The target is uracil phosphoribosyltransferase.

Target sequence: MAKTLRVVVPPHPLIAHWLTVLRHEGTPPALFRTAMEELGRWLSYEAIRDWLPHRRDEIKTPLASTEGTVIETAVPLLVAPIFPGGLQLWEGARQVLPSAELCLGGLPEAIEAQAGVVLLLDQIRQGDELIELLRRLEQLGVEAPRLRVITALTASPGLKQIGETYPEITIHTACIDADLDEQGRILPGIGDPLQRLGIRTAQPH

Starting binder sequence: SIEEKLEEKFGLDEDDVSVVDTPEEVRKEIEKVKDKGRKSGIIYKDIILVIVMRNGDLVVEIISEEDLEDVVPDEEFLKDL

The predicted pose of the binder on its target:
Amino acid sequence: MAKTLRVVVPPHPLIAHWLTVLRHEGTPPALFRTAMEELGRWLSYEAIRDWLPHRRDEIKTPLASTEGTVIETAVPLLVAPIFPGGLQLWEGARQVLPSAELCLGGLPEAIEAQAGVVLLLDQIRQGDELIELLRRLEQLGVEAPRLRVITALTASPGLKQIGETYPEITIHTACIDADLDEQGRILPGIGDPLQRLGIRTAQPH
Amino acid sequence: SIEEKLEEKFGLDEDDVSVVDTPEEVRKEIEKVKDKGRKSGIIYKDIILVIVMRNGDLVVEIISEEDLEDVVPDEEFLKDL
Repeated sequence: MAKTLRVVVPPHPLIAHWLTVLRHEGTPPALFRTAMEELGRWLSYEAIRDWLPHRRDEIKTPLASTEGTVIETAVPLLVAPIFPGGLQLWEGARQVLPSAELCLGGLPEAIEAQAGVVLLLDQIRQGDELIELLRRLEQLGVEAPRLRVITALTASPGLKQIGETYPEITIHTACIDADLDEQGRILPGIGDPLQRLGIRTAQPH
Repeated sequence: SIEEKLEEKFGLDEDDVSVVDTPEEVRKEIEKVKDKGRKSGIIYKDIILVIVMRNGDLVVEIISEEDLEDVVPDEEFLKDL
């Protein structure tokens, strides 16, 4: 029985605005980085709304005792930003993700059984890269309810491919674009994030 | 037909299913759902999107045309909004 992949697209005008900034061909790298950061912040805010562990606690105000909500920081939260734009998403996400541990250079060799995991990708074009990460997370014992994937932009063909193998994960994105060009770039897309972010690498492709 | 299967599996009216030919039409149809009170379907090439507003978010299920016969909808898409 085939299952369907769940993709959450918050219809918030702020998210739409920053996506528009990413799309505009005239956006210079500094503003492109700001837009990516803002999307990281607001998509993460939305992604954790019904997911982040929390508890009720008794607190005292200057005038009275009352109950408050407190984030459960004893539950580990790991965030893995994926090159190139994942780190820029992280710059915004870290402002809303409490006590998150940053995983650079890939996934660690072991992950705590109770840990939440967040993957930050600038785009999901074809599904191959994410599928490989999901295989690794599965081997590390991370089940779909503990995982959130946050990405600025997705393409339907990649989402279809991911859903064939990992239909139970949840992906948060600013938009679903319908198509890829012949080189696997998203249409209408946001261009090439490596170039748009102004990133130089030591080894050009 | 694809529309008949979508009605059977997801409870979509024919009037809530759009067959579109361009990526711009796909994006526009997704945006229209935020103002509707009903589920919607979009057929684009061999990909089907089923969309519902849930808790203030657009929730989208992605289905390949070849898998439609065997799909088991997420229970969240079968509930009233």

All structures and binding effects described here were computed rather than measured, and may be mistaken.

## Variant 1

With I62V and V72T, predicted binding was unchanged, so the starting design remained the current lead. In the binder's fourth strand, Val62 kept its backbone hydrogen bond to target Leu5 and its contact with Leu159, but lost Lys160. Loop residue Thr72 lost target Met1 while staying backbone-bonded to Ala2.

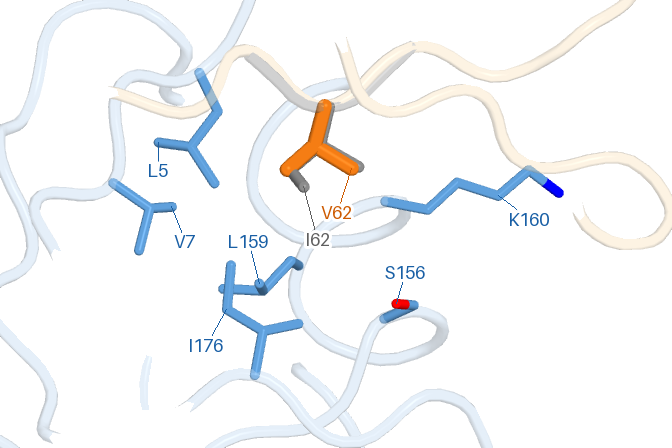
I62V near target Leu5, Leu159 and Lys160, with the old side chain gray, the new one orange and target residues blue. These views use one predicted model apiece and draw its polar contacts as dashes; a bond that most other predictions lack is treated as absent in the text.

## Variant 2

P23Y with I63F ranked far worse, and no reliable binding arrangement emerged. Binder Pro23, in the second helix, had rested against target Ala178, and Ile63 against target Thr4. Either aromatic replacement might have crowded the interface.

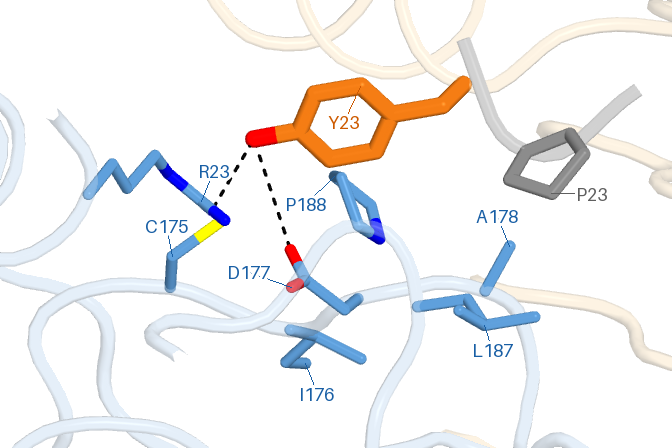
P23Y near target Ile176, Asp177 and Ala178.

## Variant 3

L58S and V60N greatly reduced predicted binding and left the complex uncertain. Binder Leu58 and Val60 had paired through their backbones with target Val9 and Val7, their side chains touching Val9 and Ile176. Polar replacements probably suited this hydrophobic strand pairing poorly.

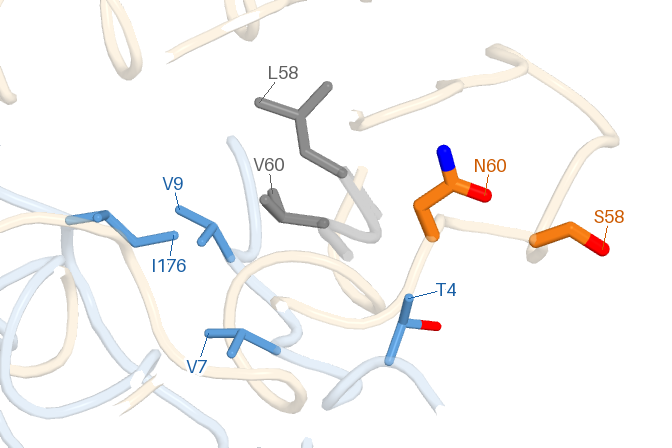
V60N and L58S laid onto the earlier design's pose, near target Val7, Val9 and Ile176.

## Variant 4

S64Y was predicted to bind worse, without a dependable docking position. Binder Ser64, at the end of the fourth strand, had lain against target Lys160, where a tyrosine ring may have lacked room.

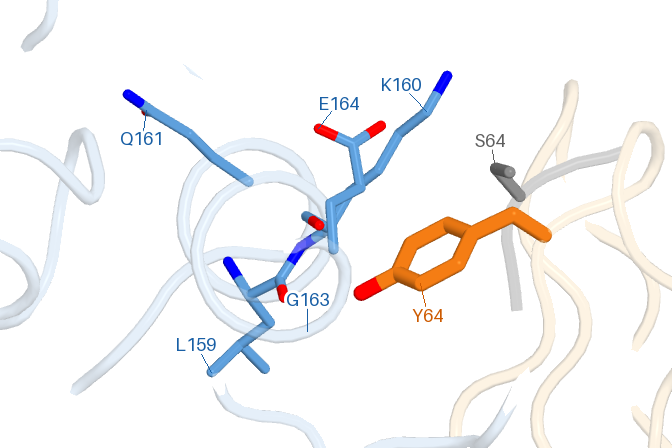
S64Y near target Lys160 and Glu164.

## Variant 5

S64P left predicted binding unchanged and was not kept. Binder Pro64 still touched target Lys160, although binder Ile62 no longer did. A compact residue seemed acceptable here, even without a hydroxyl.

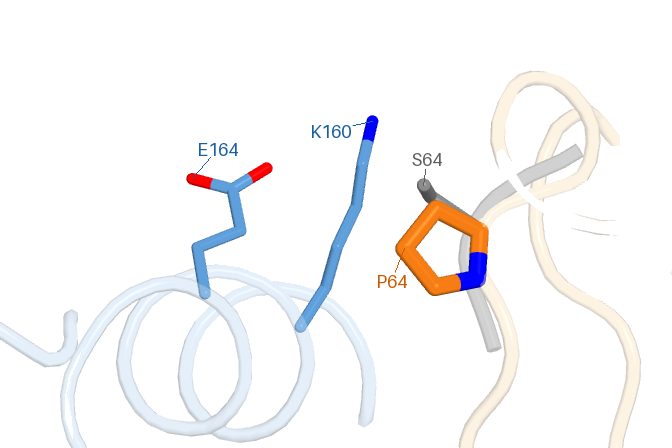
S64P beside target Lys160 and Glu164.

## Variant 6

I62V with E66V ranked level with the current lead. Binder Val62 again held target Leu5 and Leu159 but not Lys160. In the third helix, Val66 removed a negative charge near target Glu164 and formed no lasting contact, with no evident net benefit.

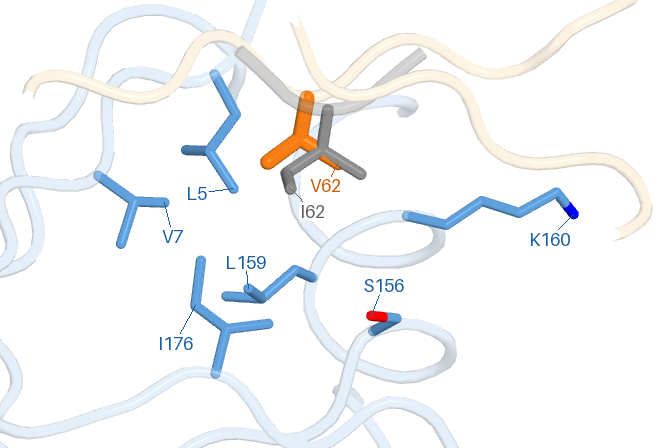
I62V near target Leu5, Leu159 and Lys160.

## Variant 7

K45H, L49Y, V60G and V71W together came out far behind in the prediction, which could not place the binder reliably. Binder Lys45 had formed a salt bridge with target Asp179, Leu49 and Val60 had touched target Ile176, and Val71 had met target Thr4. Glycine forms strands poorly and offers no side chain to bury, but any of the mutations could have contributed.

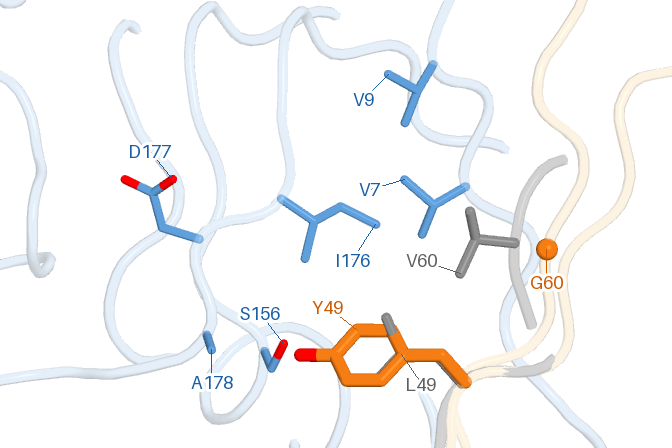
V60G and L49Y laid onto the earlier design's pose, near target Val7 and Ile176.

## Variant 8

I47V made no difference to predicted binding and was set aside. In the binder's third strand, the shorter valine kept target Lys160 but lost Ser156 and Pro157, suggesting that those contacts contributed little.

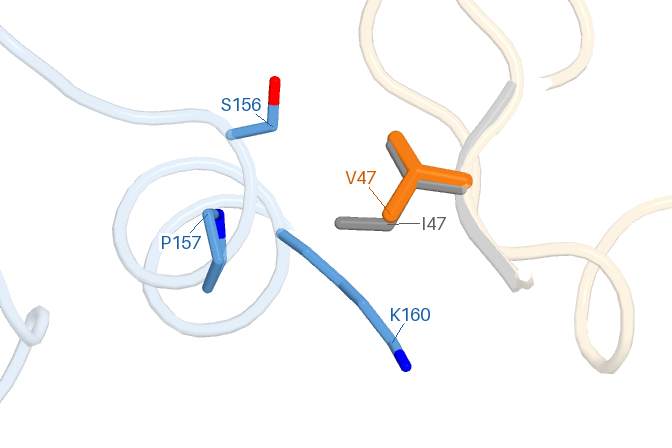
I47V near target Ser156, Pro157 and Lys160.

## Variant 9

R27Y with E61H ranked about the same as the current lead. In the binder's second helix, Tyr27 removed a positive charge near target Arg23 but gave up contact with Cys175. Binder His61 preserved the hydrogen bond to target Thr4 and also reached Arg6.

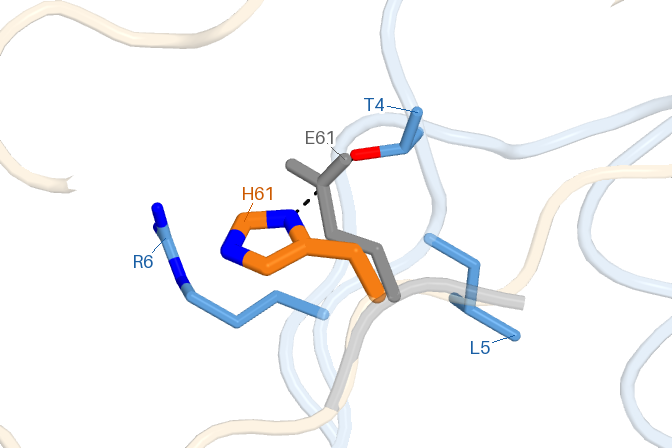
E61H beside target Thr4, Leu5 and Arg6.

## Variant 10

D57N with I63F improved predicted binding, and both entered the current lead. Binder Asp57, in the fourth strand, had formed a salt bridge with target Arg49 but sat near negatively charged Glu46. Neutral Asn57 gave up that bridge, hydrogen-bonded to Glu46, and touched Pro10 as well as Val8. Binder Phe63 simply kept the contact with target Thr4. Elsewhere, binder Ile62 lost target Lys160, and binder Glu66 no longer approached target Glu164.

Replacing repulsion with a hydrogen bond plausibly explained the gain, though D57N was not tested alone. The tolerance of Phe63 also cast suspicion on Tyr23 in variant 2.

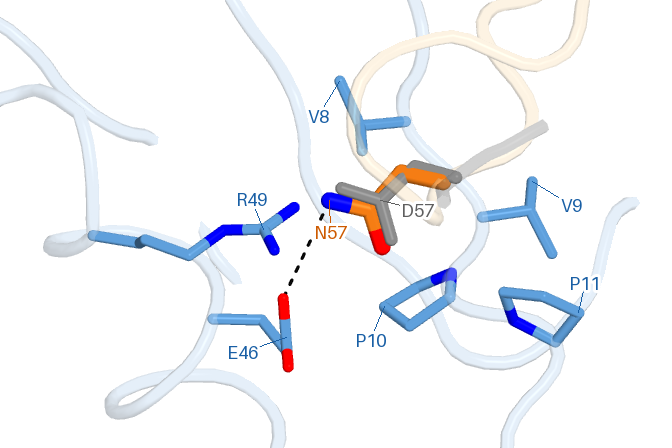
D57N among target Val8, Pro10, Glu46 and Arg49.

## Variant 11

The combination N57I, L58V, E61F and I62T was expected to be a much weaker binder, with no trustworthy complex. Binder Ile57 and Phe61 could not supply the side-chain hydrogen bonds to target Glu46 and Thr4. Val58 and Thr62 offered less hydrophobic surface to target Val9 and Leu159. The individual effects could not be separated.

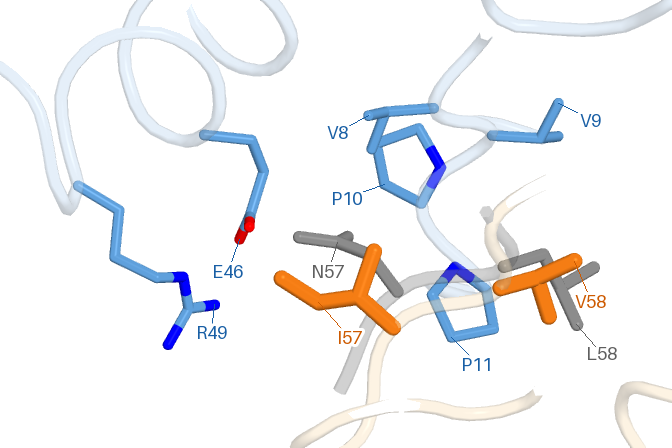
N57I and L58V near target Val8, Val9 and Glu46.

## Variant 12

I62V alone left predicted binding unchanged, so the current lead stood. Binder Val62 still touched target Leu159, although its backbone bond to Leu5 was absent from this model, and binder Ile47 gained target Pro157. Valine appeared sufficient here.

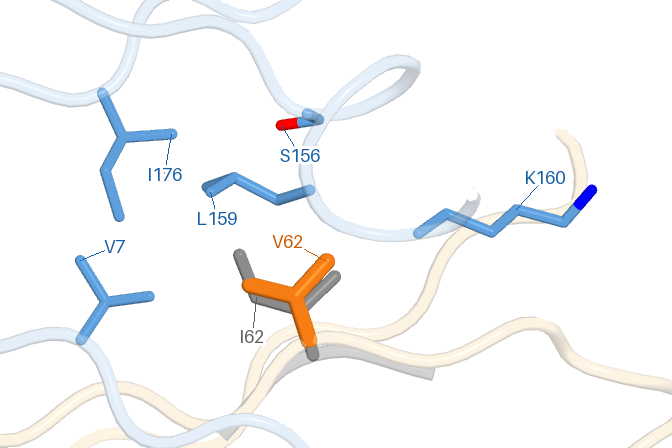
I62V near target Leu159 and Lys160.

## Variant 13

R27Q, I47V, N55G and I62V together ranked better and became part of the current lead. Binder Arg27 had touched target Cys175 near like-charged Arg23, whereas Gln27 hydrogen-bonded to the backbone of target Ile176. Loop residue Gly55 preserved a backbone bond to target Arg49, and Val62 retained target Leu5 and Leu159. Binder Val47 added target Lys160 to Ser156, and binder Asp46 also reached Lys160.

Both valine mutations had been neutral alone, and removing the arginine had not helped in variant 9. The new glutamine bond was therefore a plausible contributor, although Gly55 or the combination could have mattered.

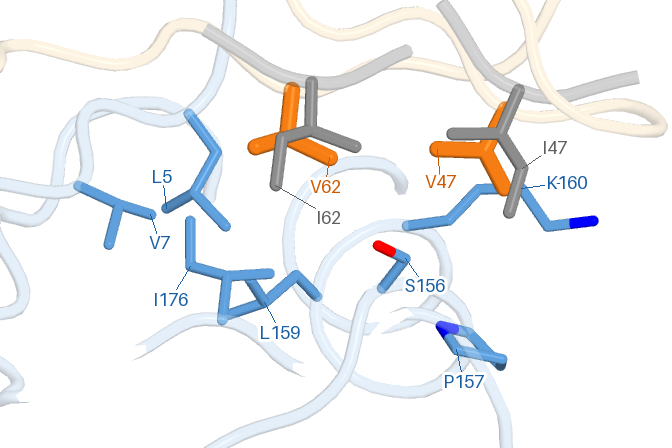
I62V and I47V near target Leu5, Ser156, Leu159 and Lys160.

## Variant 14

With V72T alone, predicted binding stayed level and the mutation was not kept. Binder Thr72 lost contact with target Met1 but retained the backbone bond to Ala2, which needs no particular side chain.

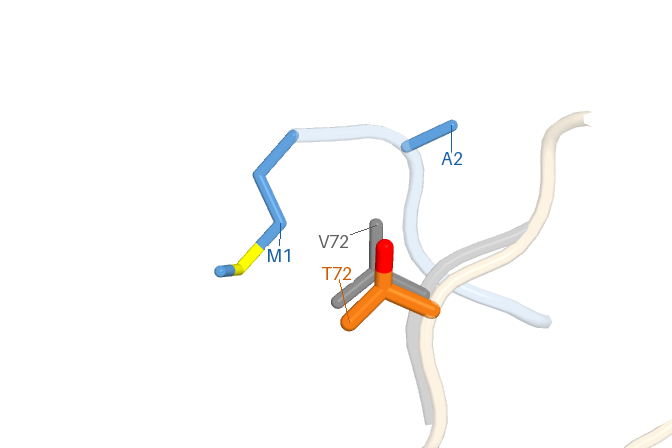
V72T beside target Met1 and Ala2.

## Variant 15

P23G came out ahead in the prediction and joined the current lead. Binder Pro23 had pressed against target Ala178, whereas glycine only grazed Ala178 and Asp179. Binder Asp46 also lost target Lys160. These contacts did not explain the gain, though removing the ring may have relieved crowding.

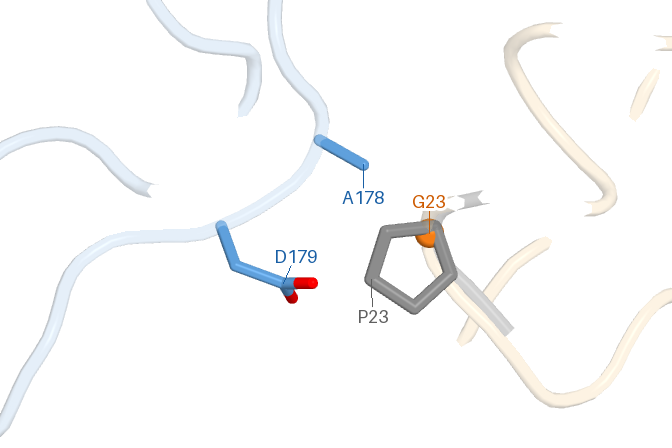
P23G beside target Ala178 and Asp179.

## Variant 16

S64A with V72T was predicted to bind better, and both were carried forward. Binder Ala64 still touched target Lys160, and Thr72 remained backbone-bonded to target Ala2, so the contacts gave no clear reason. Since V72T had been neutral on an earlier lead, alanine was the likelier cause, perhaps fitting better against the lysine's hydrocarbon stem.

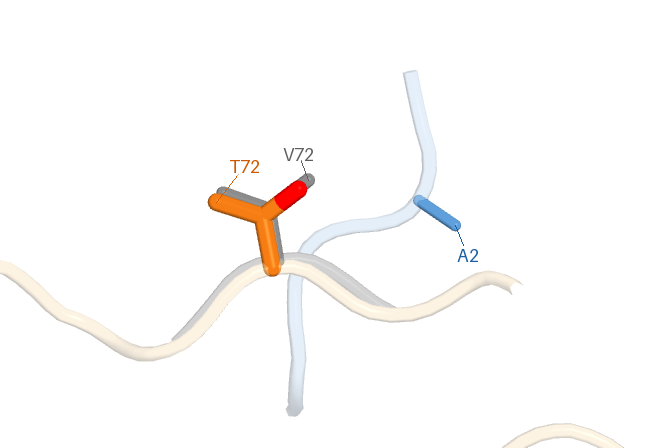
V72T beside target Ala2.

## Variant 17

K34R, L58R, V59I and V62Q sharply reduced predicted binding, and the binder shifted on the target. In the second helix, Arg34 lost the lysine's contact with target Pro11. Binder Arg58 still paired with target Val9, and Ile59 added target Val8 to Arg6. Binder Gln62 kept target Leu5 and Leu159 and gained hydrogen bonds to Ser156, which binder Val47 no longer touched.

Placing charged or polar groups against hydrophobic residues may have cost more than the new bonds returned, though no mutation was isolated.

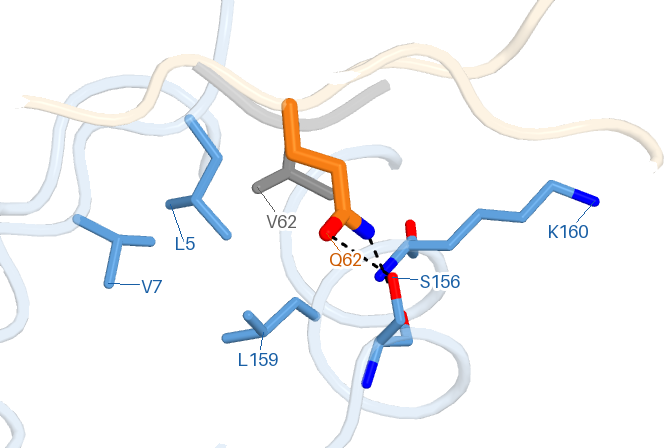
V62Q near target Leu5, Ser156 and Leu159.

## Variant 18

G23L, L49F, D70N and D74F together ranked far worse, leaving the binder's placement unresolved. The original residues had only brushed the target: Gly23 at Ala178 and Asp179, Leu49 at Ser156, Asp70 at Ala2, and Asp74 at Arg6. Bulk at binder position 23 or 49 may have clashed, echoing variants 2 and 7, but the cause remained uncertain.

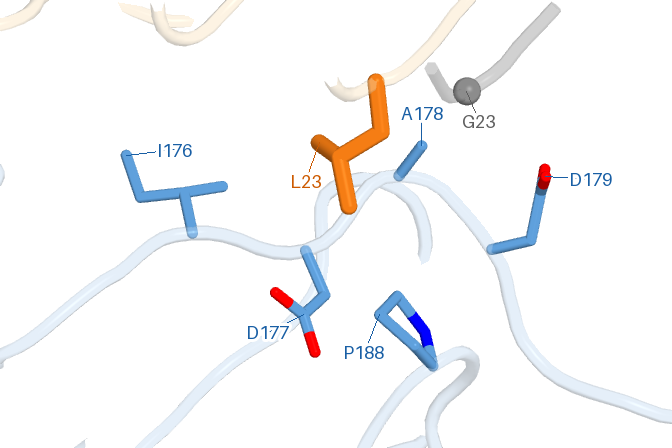
G23L near target Ile176, Ala178 and Asp179.

## The final design

Variant 16 was the best overall and ranked far better than the start, with a confidently predicted interface. It carried P23G, R27Q, I47V, N55G, D57N, I62V, I63F, S64A and V72T.

Final binder sequence: SIEEKLEEKFGLDEDDVSVVDTGEEVQKEIEKVKDKGRKSGIIYKDVILVIVMRGGNLVVEVFAEEDLEDVTPDEEFLKDL

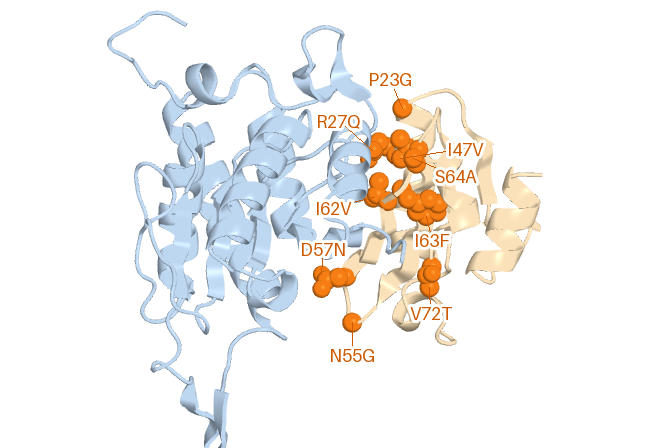
The whole final complex, with the target pale blue, the binder pale orange and side chains that differ from the start as orange spheres.

The predictions favored a binder strand paired with target Leu5, Val7 and Val9, with hydrophobic side chains at binder positions 58, 60 and 62 facing target Val9, Ile176 and Leu159. Either isoleucine or valine served at 62.

Around this core, the favored binder residues were neutral hydrogen-bond partners: Asn57 for target Glu46 and Gln27 for the target's Ile176 backbone. Binder Tyr44 and Lys45 engaged target Asp179, and binder Asp46 formed a salt bridge with target Lys160, though their individual importance was not established. Small residues were preferred at the edges, with glycine at binder position 23 and alanine at 64.

The predictions argued against tyrosine at binder position 64. From combined mutations only, they also disfavored bulky residues at 23, aromatics at 49, glycine at 60, and polar or charged side chains at 58, 60 and 62.